# Antibody Fv mutations against probable cold shock protein A

The target is bacterial probable cold shock protein A: MTSGTVKWFDSKKGFGFIASDGGGPDVFVDYTEVQGAGFRSLREGQRVEFEVRRAKAGPEARGVRLLLG

Starting Fv, with heavy (HC) and light (LC) chains each numbered sequentially: VH: EVQLVQSGAEVKKPGASVKVSCKASGYTDTRDWVHWVRQAPGQGLEWIGGIIPELGYAKYRQKFQGRVTMTADTSTSTVYMELSSLRSEDTAVYYCARFDSDDDDDPFGRYNAVWGQGTLVTVSS VL: DVQVTQSPSSLSASVGDRVTITCRSSQSVSPNLSYLSLSWYLHKPGKAPQLLIYEASKRASGVPDRFSGSGSGTDFTLTISSLQPEDFATYYCMQKNGGLLTFGQGTKVEIK

Predicted starting complex, target first:
Amino acid sequence: MTSGTVKWFDSKKGFGFIASDGGGPDVFVDYTEVQGAGFRSLREGQRVEFEVRRAKAGPEARGVRLLLG
Amino acid sequence: EVQLVQSGAEVKKPGASVKVSCKASGYTDTRDWVHWVRQAPGQGLEWIGGIIPELGYAKYRQKFQGRVTMTADTSTSTVYMELSSLRSEDTAVYYCARFDSDDDDDPFGRYNAVWGQGTLVTVSS
Amino acid sequence: DVQVTQSPSSLSASVGDRVTITCRSSQSVSPNLSYLSLSWYLHKPGKAPQLLIYEASKRASGVPDRFSGSGSGTDFTLTISSLQPEDFATYYCMQKNGGLLTFGQGTKVEIK
């Protein structure tokens, strides 16, 4: 499990990127990996917890959920 | 107005690789997908994969995983698709395409799909 | 993984005919979501595909109103209300799921 902050997410395109807390490359997130009911979306600045999978293009997020403050 | 211009036709032998370029003229959203689609003779349209140019992030159809690499050079507004270990079945017209946001508020009412002119790749002995 | 099936594979029609083409997806599509959507394309030999319908029912810019799309969930229809000479072509539905695309196998509309 890794924590990070949503760098940007475009709800019309259905994807975005997360800046990991520990640095390193930004992590790709597809809307299908965003957990929760209803409209699967994120917005800039949201705090999230996720698993990282390494793909050829770079790290990808899995099981993304909001961290409650 | 956006146009996608592809590199010219290629003739290759089985086992070789081919690299096709796709250059955008005009403004494009480099944080959105550029897709590659092909059509073999007598066949339908087949999605190969796509790349987000600004990030260099690519996804490939599982069938092509391991044989295809997509790259981008945002300084020249160009994306590339390289297909290796070519077989005769890879003979096709290869298209690049953008399917931008379907925003109902578009003041020009433009459709959100732009295709390149196609690149014929022929693989023969 | 997603499969998209068109019907029929081909049809013969005359100018003025009403033509109906169907598309079935193995996974449900949400209407009015651009990243999880279904669209229709027209394709003629030697030319790039042309967008006709996006988000199941929205007509692309410059597309004549004889083209209409309908459907939701897994079943979708393209209708050409009065076929014109320029409409003889191959038609494809395409499902978009985020960054993934899936095309139907195509429907060839031929002159009778």
């Amino acid at each position: 499990m890794t924590s990070g902050t949503v760098k940007w997410f475009d709800s019309k395109k259905g994807f975005g990127f997360i800046a990991s807390d520990g640095g390193g490359p930004d992590v790709f997130v597809d809307y299908t990996e965003v957990q929760g009911a209803g409209f699967r979306s994120l917005r800039e600045g949201q705090r999230v917890e996720f698993e990282v999978r390494r793909a050829k293009a770079g790290p990808e997020a899995r099981g993304v959920r909001l961290l409650l403050g | 107005e956006v146009q996608l211009v592809q590199s010219g036709a290629e003739v290759k032998k089985p086992g070789a690789s081919v690299k096709v370029s796709c250059k955008a003229s005009g403004y494009t959203d480099t944080r959105d997908w550029v897709h590659w689609v092909r059509q073999a003779p007598g066949q339908g349209l087949e999605w190969i994969g796509g790349i987000i140019p600004e990030l260099g992030y690519a996804k490939y159809r599982q069938k092509f995983q391991g044989r295809v690499t997509m790259t981008a050079d945002t300084s020249t507004s160009t994306v590339y698709m390289e297909l290796s270990s070519l077989r005769s079945e890879d003979t096709a017209v290869y298209y690049c395409a953008r399917f931008d946001s379907d925003d109902d508020d578009d003041p020009f009412g433009r459709y959100n799909a732009v295709w390149g002119q196609g690149t014929l790749v022929t693989v023969s002995s | 993984d997603v499969q998209v099936t068109q019907s029929p594979s081909s049809l013969s029609a005359s100018v003025g005919d009403r033509v109906t083409i169907t598309c079935r997806s193995s996974q449900s599509v949400s209407p009015n979501l651009s990243y999880l959507s279904l669209s229709w394309y027209l394709h003629k030999p030697g030319k790039a595909p042309q967008l006709l319908i996006y988000e199941a029912s929205k007509r692309a810019s410059g597309v004549p109103d004889r083209f209409s799309g309908s459907g939701s969930g897994t079943d979708f229809t393209l209708t050409i209300s009065s076929l014109q000479p320029e409409d003889f072509a191959t038609y494809y539905c395409m499902q978009k799921n985020g960054g993934l695309l899936t095309f139907g196998q195509g429907t060839k509309v031929e002159i009778k």

The binding outcomes here rest on predicted structures, so both are computed rather than measured.

## Round 1: HC I52→L and HC G56→K

Does this variant gain or lose affinity compared with the starting design, the first baseline?

Prediction: It loses affinity, and the baseline stands. In CDR-H2, HC I52 rests against target F15 and F28, while HC G56 only grazes target A57. The variant cannot be placed reliably on the target. Leucine may fit the aromatic rings less well, or lysine may strain a loop suited to glycine, but the effects cannot be separated.

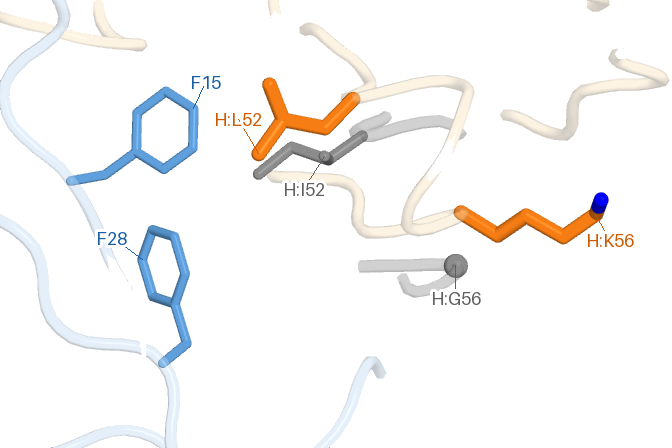
HC I52→L and HC G56→K near target F15 and F28, with old side chains in gray, new ones in orange and target residues in blue. Only one of the repeated predictions is pictured each time, with dashes for its possible hydrogen bonds; the text follows the consensus of the predictions, so the two can differ.

## Round 2: HC Y57→D

Does HC Y57→D retain, exceed or fall short of the baseline's binding?

Prediction: It falls far short and is dropped. HC Y57, in CDR-H2, lies against target F28, A57 and E60 and hydrogen bonds to E60. With aspartate, no dependable binding mode emerges. A short, negative side chain probably suits neither the nonpolar ring of target F28 nor the like charge of target E60.

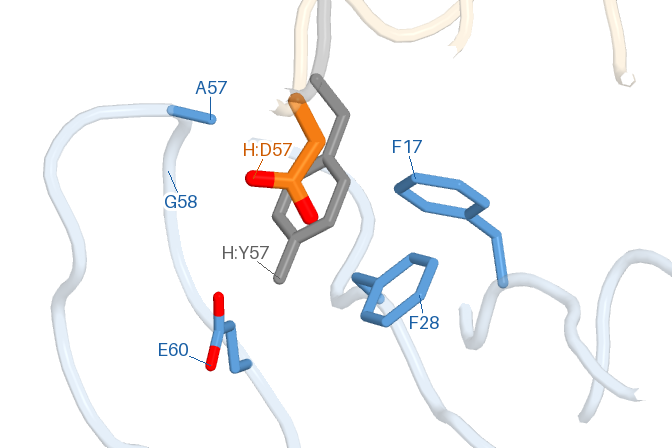
HC Y57→D, laid onto the earlier design's pose, with target F17, F28, A57, G58 and E60.

## Round 3: HC Y57→I

Is there any binding penalty from HC Y57→I?

Prediction: None; it is a bonus, and this variant becomes the baseline. Isoleucine keeps the contact with target F28 while giving up those with target A57 and E60, including the hydrogen bond. A compact hydrophobic fit against the ring appears to be worth more here than tyrosine's longer reach.

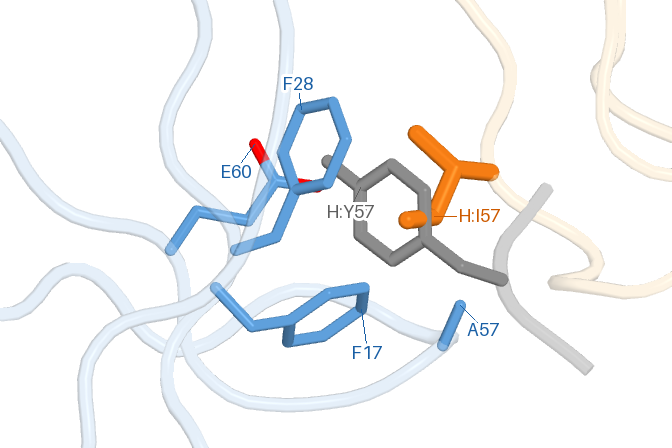
HC Y57→I beside target F17, F28, A57 and E60.

## Round 4: HC D32→Y and HC I57→M

If you try these mutations together, what do you anticipate for binding?

Prediction: A steep decline, so neither is kept. In the baseline, HC D32 of CDR-H1 sits against target K13, and HC I57 against target F28. The variant's placement is too uncertain to assign contacts. Removing a negative charge beside the lysine could hurt, as could exchanging isoleucine for the more flexible methionine.

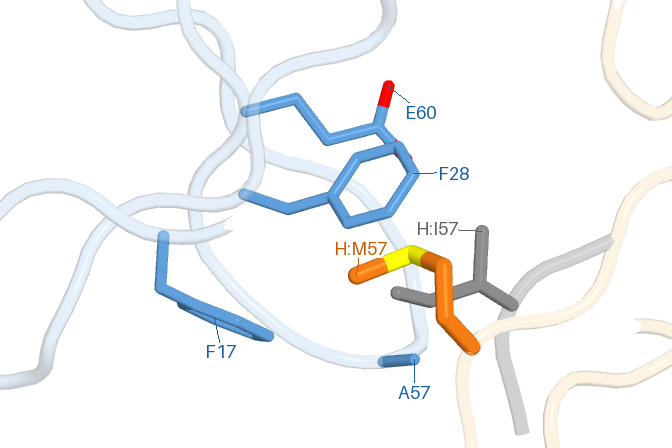
HC I57→M with target F17, F28, A57 and E60.

## Round 5: HC I57→T

Does HC I57→T gain or lose affinity relative to the baseline?

Prediction: It loses affinity, so isoleucine stays. Both side chains touch target F28, and both branch at the beta carbon. Threonine, however, is smaller and carries a hydroxyl, so it likely offers the ring less nonpolar surface. A contact can persist while its quality falls.

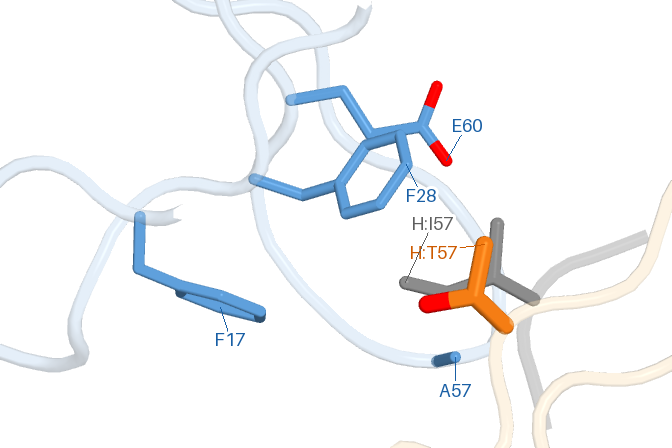
HC I57→T near target F17, F28, A57 and E60.

## Round 6: HC R31→V and HC I52→L

Does this pair match, exceed or fall short of the baseline's binding?

Prediction: It falls short by a wide margin and is set aside. HC R31, in CDR-H1, leans on target W8 and hydrogen bonds through its backbone to target K13, while HC I52 meets target F15 and F28. The variant has no trustworthy docked arrangement. Leucine at HC 52 also features in round 1, which casts suspicion on it without isolating it.

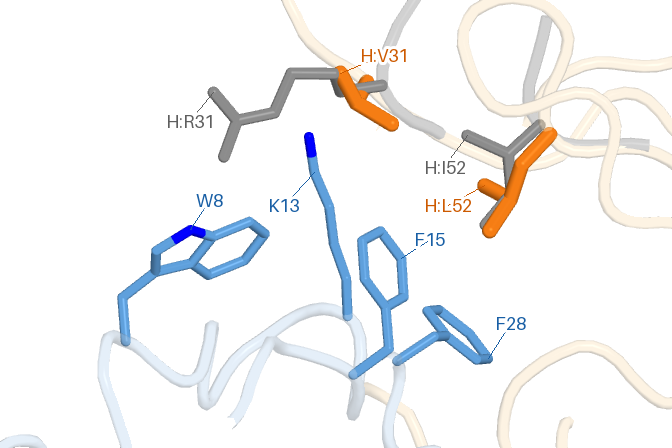
HC R31→V and HC I52→L with target W8, K13, F15 and F28.

## Round 7: LC N97→Y and LC G99→Y

Do these CDR-L3 tyrosines carry any binding penalty?

Prediction: None; they bring a gain, and both enter the baseline. LC Y97 lies against target Y31 as the asparagine does, but hydrogen bonds to it through the binder's backbone. LC G99 only brushes target D30, whereas LC Y99 covers target D30 and Y31.

Elsewhere, HC W33 gains a hydrogen bond to the backbone of target K13, and LC S34 loses one to that of target K12. The larger rings plausibly bury more surface, though neither mutation can take the credit alone.

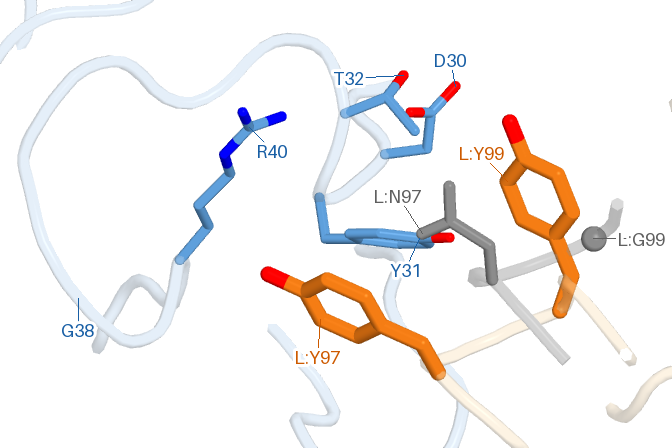
LC N97→Y and LC G99→Y with target D30, Y31, T32, G38 and R40.

## Round 8: HC I52→Y

What would you expect HC I52→Y to do to binding?

Prediction: It causes a large decline, leaving the baseline unchanged. Tyrosine keeps target F15 but meets target K13 in place of F28. The salt bridges from HC D29 to target K13 and from HC K59 to target E60 disappear, and new LC hydrogen bonds do not compensate. The ring seems too bulky for the space isoleucine fills.

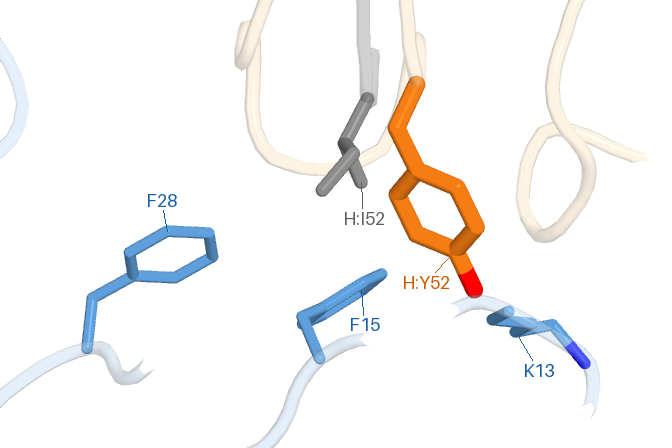
HC I52→Y among target K13, F15 and F28.

## Round 9: HC I57→Y and LC K96→M

Is affinity gained or lost with this combination?

Prediction: Much is lost, and the baseline holds. HC Y57 spreads beyond target F28 to F17, A57 and E60, and hydrogen bonds to the backbone of target P59. In CDR-L3, LC K96 donates a hydrogen bond to the backbone of target K12, whereas methionine has no side-chain donor and finds no stable contact. Round 3 already favors isoleucine at HC 57, and the lost bond may add to the cost.

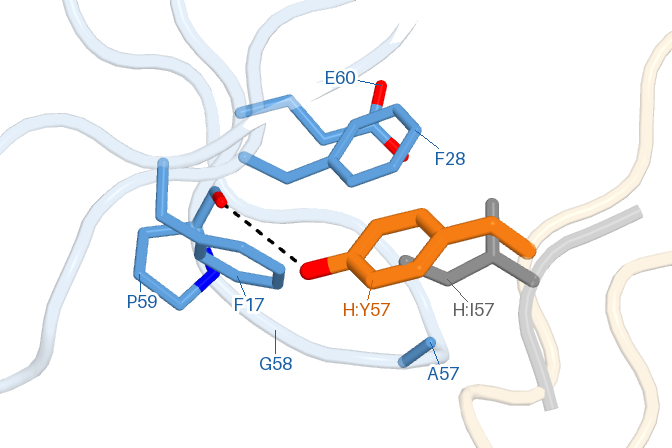
HC I57→Y with target F17, F28, A57, G58, P59 and E60.

## Round 10: HC R31→P and HC G56→E

Does this variant retain, surpass or trail the baseline's binding?

Prediction: It roughly retains it and is not adopted. HC P31 preserves the backbone hydrogen bond to target K13 and adds contact with target F15, while HC E56, like glycine, scarcely reaches target A57. The salt bridges of HC D29 and HC K59 are lost, but HC T30 gains a hydrogen bond to target K13. Gains and losses may simply cancel.

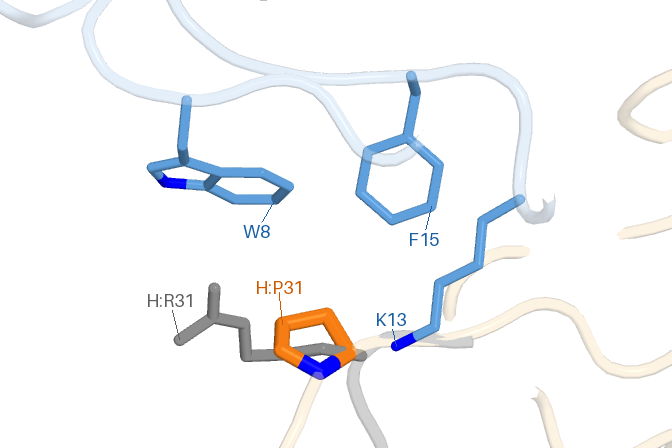
HC R31→P beside target W8, K13 and F15.

## Round 11: HC L55→M and LC Y99→Q

Is there a binding penalty for making both mutations?

Prediction: Yes, a heavy one, so both are discarded. In the baseline, HC L55 of CDR-H2 nestles against target F15 and F17, and LC Y99 against target D30 and Y31. Where the variant sits is uncertain. Both replacements are flexible and may cover these surfaces less snugly, but either could dominate the loss.

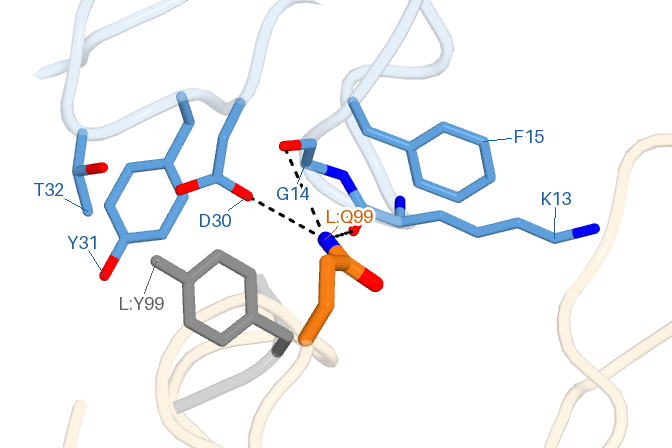
LC Y99→Q with target K13, G14, F15, D30, Y31 and T32.

## Round 12: HC G109→Y and LC Y97→N

If you make this pair of mutations, how should binding respond?

Prediction: It improves, giving a new baseline. LC 97 returns to asparagine, trading tyrosine's packing and backbone hydrogen bond for its own hydrogen bond to target Y31. HC 109, in CDR-H3, has no lasting target contact as either residue. LC S34 regains its bond to the backbone of target K12, while HC W33 loses its bond to that of target K13. These contacts do not clearly explain the gain; an indirect effect on loop shape is possible.

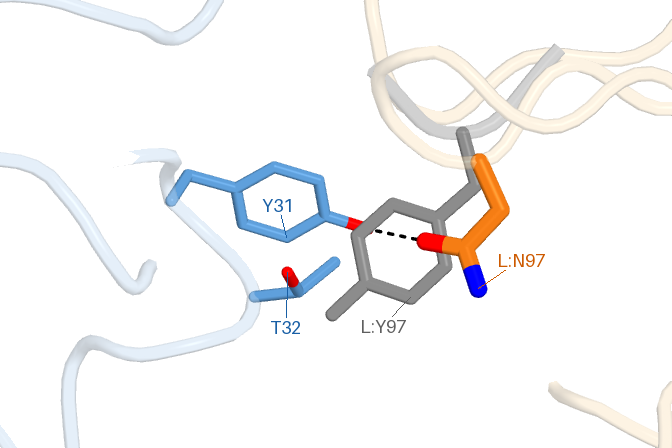
LC Y97→N, with the old binder laid onto the new pose, near target Y31 and T32.

## Round 13: HC R31→I

Does HC R31→I raise or lower affinity compared with the baseline?

Prediction: It lowers it sharply, so arginine remains. Isoleucine keeps the backbone hydrogen bond to target K13 but touches target F15 instead of W8, and the salt bridge from HC D29 to target K13 breaks. Yet proline makes similar contacts and loses the same bridge in round 10 with little net change, albeit in another background. Contacts alone therefore do not account for so large a drop.

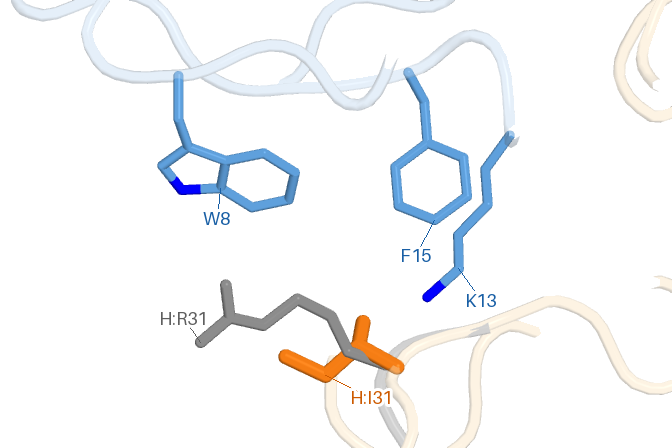
HC R31→I near target W8, K13 and F15.

## Round 14: LC S30→N

Does LC S30→N equal, exceed or fall below the baseline's binding?

Prediction: It about equals it, and serine is kept. LC S30, in CDR-L1, only skims target F39, and asparagine makes no consistent contact. Elsewhere, HC S101 comes against target K12. Swapping small polar residues at the rim of the interface probably puts little at stake.

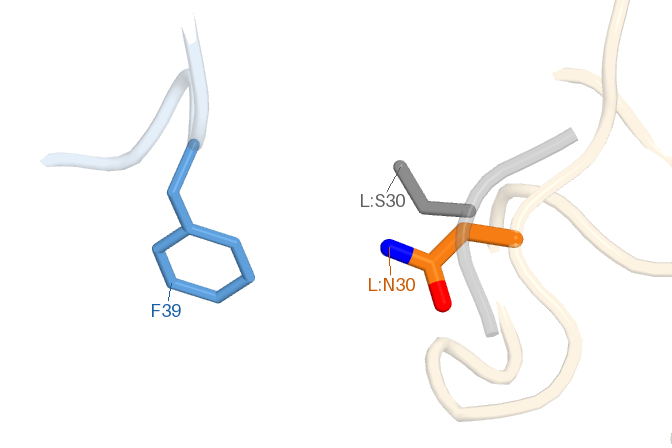
LC S30→N beside target F39.

## Round 15: HC I57→L and LC N97→S

Do these mutations cost any binding?

Prediction: Yes, a great deal, and neither carries forward. HC L57 touches target A57 as well as F28, but HC I52 loses its hold on target F28. LC S97 hardly reaches target Y31 and lacks asparagine's hydrogen bond. Disturbed aromatic packing, the missing bond or both may outweigh a new salt bridge between HC D104 and target K12.

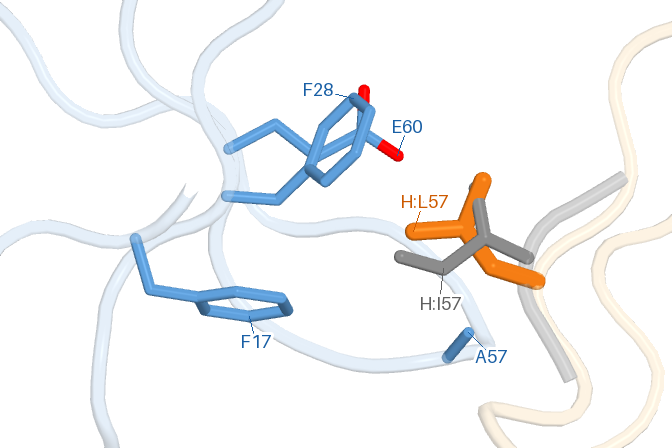
HC I57→L with target F17, F28, A57 and E60.

## Round 16: HC I57→Y and LC N97→L

What binding outcome would you anticipate from this pairing?

Prediction: A large decline, so the baseline stays. HC Y57 again extends past target F28, reaching target F17, A57, G58 and E60 and bonding to the backbone of target P59. LC L97 is close to asparagine in size but cannot replace its hydrogen bond, and only grazes target Y31 and T32. Either mutation may contribute, and a wider footprint again fails to ensure a gain.

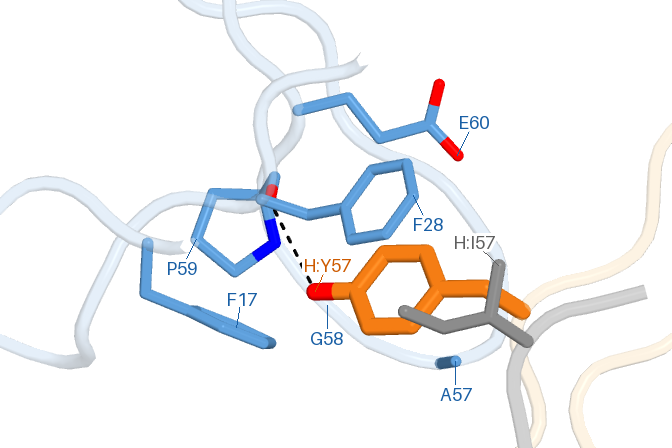
HC I57→Y among target F17, F28, A57, G58, P59 and E60.

## Round 17: LC N97→W and LC Y99→F

Does this aromatic pair retain, exceed or fall short of the baseline's binding?

Prediction: It essentially retains it, without replacing the baseline. LC W97 exchanges the hydrogen bond to target Y31 for packing against it. LC F99 keeps contact with target D30 and adds target T32. This suggests that aromatic packing can stand in for the bond at LC 97 and that the hydroxyl at LC 99 is dispensable, though opposing effects could be hidden.

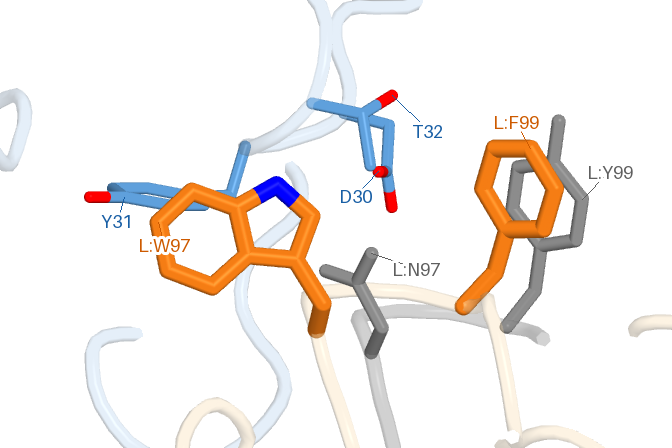
LC N97→W and LC Y99→F with target D30, Y31 and T32.

## Round 18: HC D29→E and HC I52→V

Does the binder gain or lose affinity with these mutations?

Prediction: It loses a great deal, and both are rejected. In CDR-H1, HC E29 maintains aspartate's salt bridge to target K13. HC V52, a carbon smaller than isoleucine, still meets target F15 but no longer F28. The lost packing is the more visible explanation, although the longer glutamate may carry its own cost.

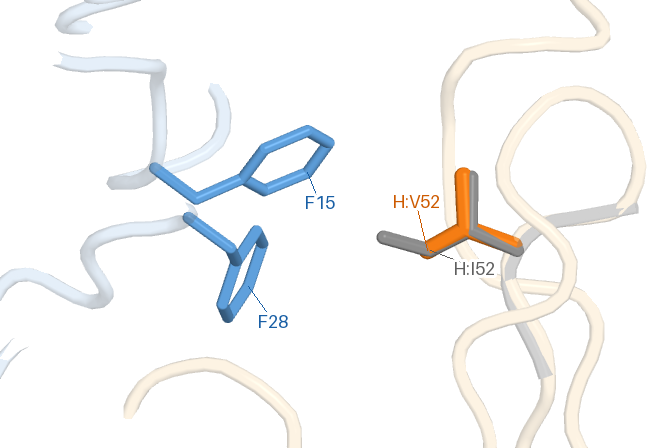
HC I52→V near target F15 and F28.

## The design with HC Y57→I, HC G109→Y and LC G99→Y

The best design overall is the baseline from round 12, predicted to bind far better than the start, with a confidently modelled interface.

Its sequence is: VH: EVQLVQSGAEVKKPGASVKVSCKASGYTDTRDWVHWVRQAPGQGLEWIGGIIPELGIAKYRQKFQGRVTMTADTSTSTVYMELSSLRSEDTAVYYCARFDSDDDDDPFYRYNAVWGQGTLVTVSS VL: DVQVTQSPSSLSASVGDRVTITCRSSQSVSPNLSYLSLSWYLHKPGKAPQLLIYEASKRASGVPDRFSGSGSGTDFTLTISSLQPEDFATYYCMQKNGYLLTFGQGTKVEIK

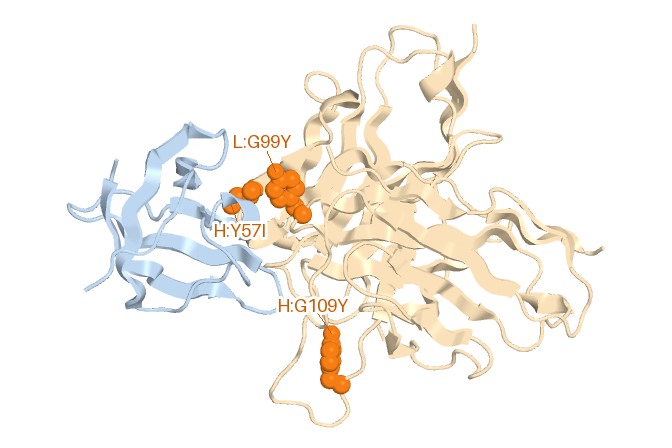
The whole final complex, with the target in pale blue, the binder in pale orange and side chains that differ from the start as orange spheres.

## What this target wants from a binder

The predictions favor branched hydrophobic side chains from CDR-H2 on the target's aromatic patch: HC I52 across target F15 and F28, HC L55 on target F17, and HC I57 on target F28. HC W33 adds cover on target F15. Beside this patch, they favor keeping acidic HC D29 and HC D32 around target K13, with HC R31 against target W8.

On the LC side, the preferred model has LC Y35 spanning target S11 to G14 and Y31, and LC S34 bonding to the backbone of target K12. The favored designs engage target Y31 through asparagine or an aromatic residue at LC 97, and place a ring at LC 99 against target D30. The separate contributions of LC Y99 and HC Y109 remain unresolved.

The predictions argue against aspartate, threonine or tyrosine in place of HC I57, tyrosine at HC 52 and isoleucine at HC 31. Even leucine or valine at HC 52 deserves caution, although that evidence comes only from paired mutations. Overall, they favor a close fit to the target's aromatic rings over a broader spread of contacts.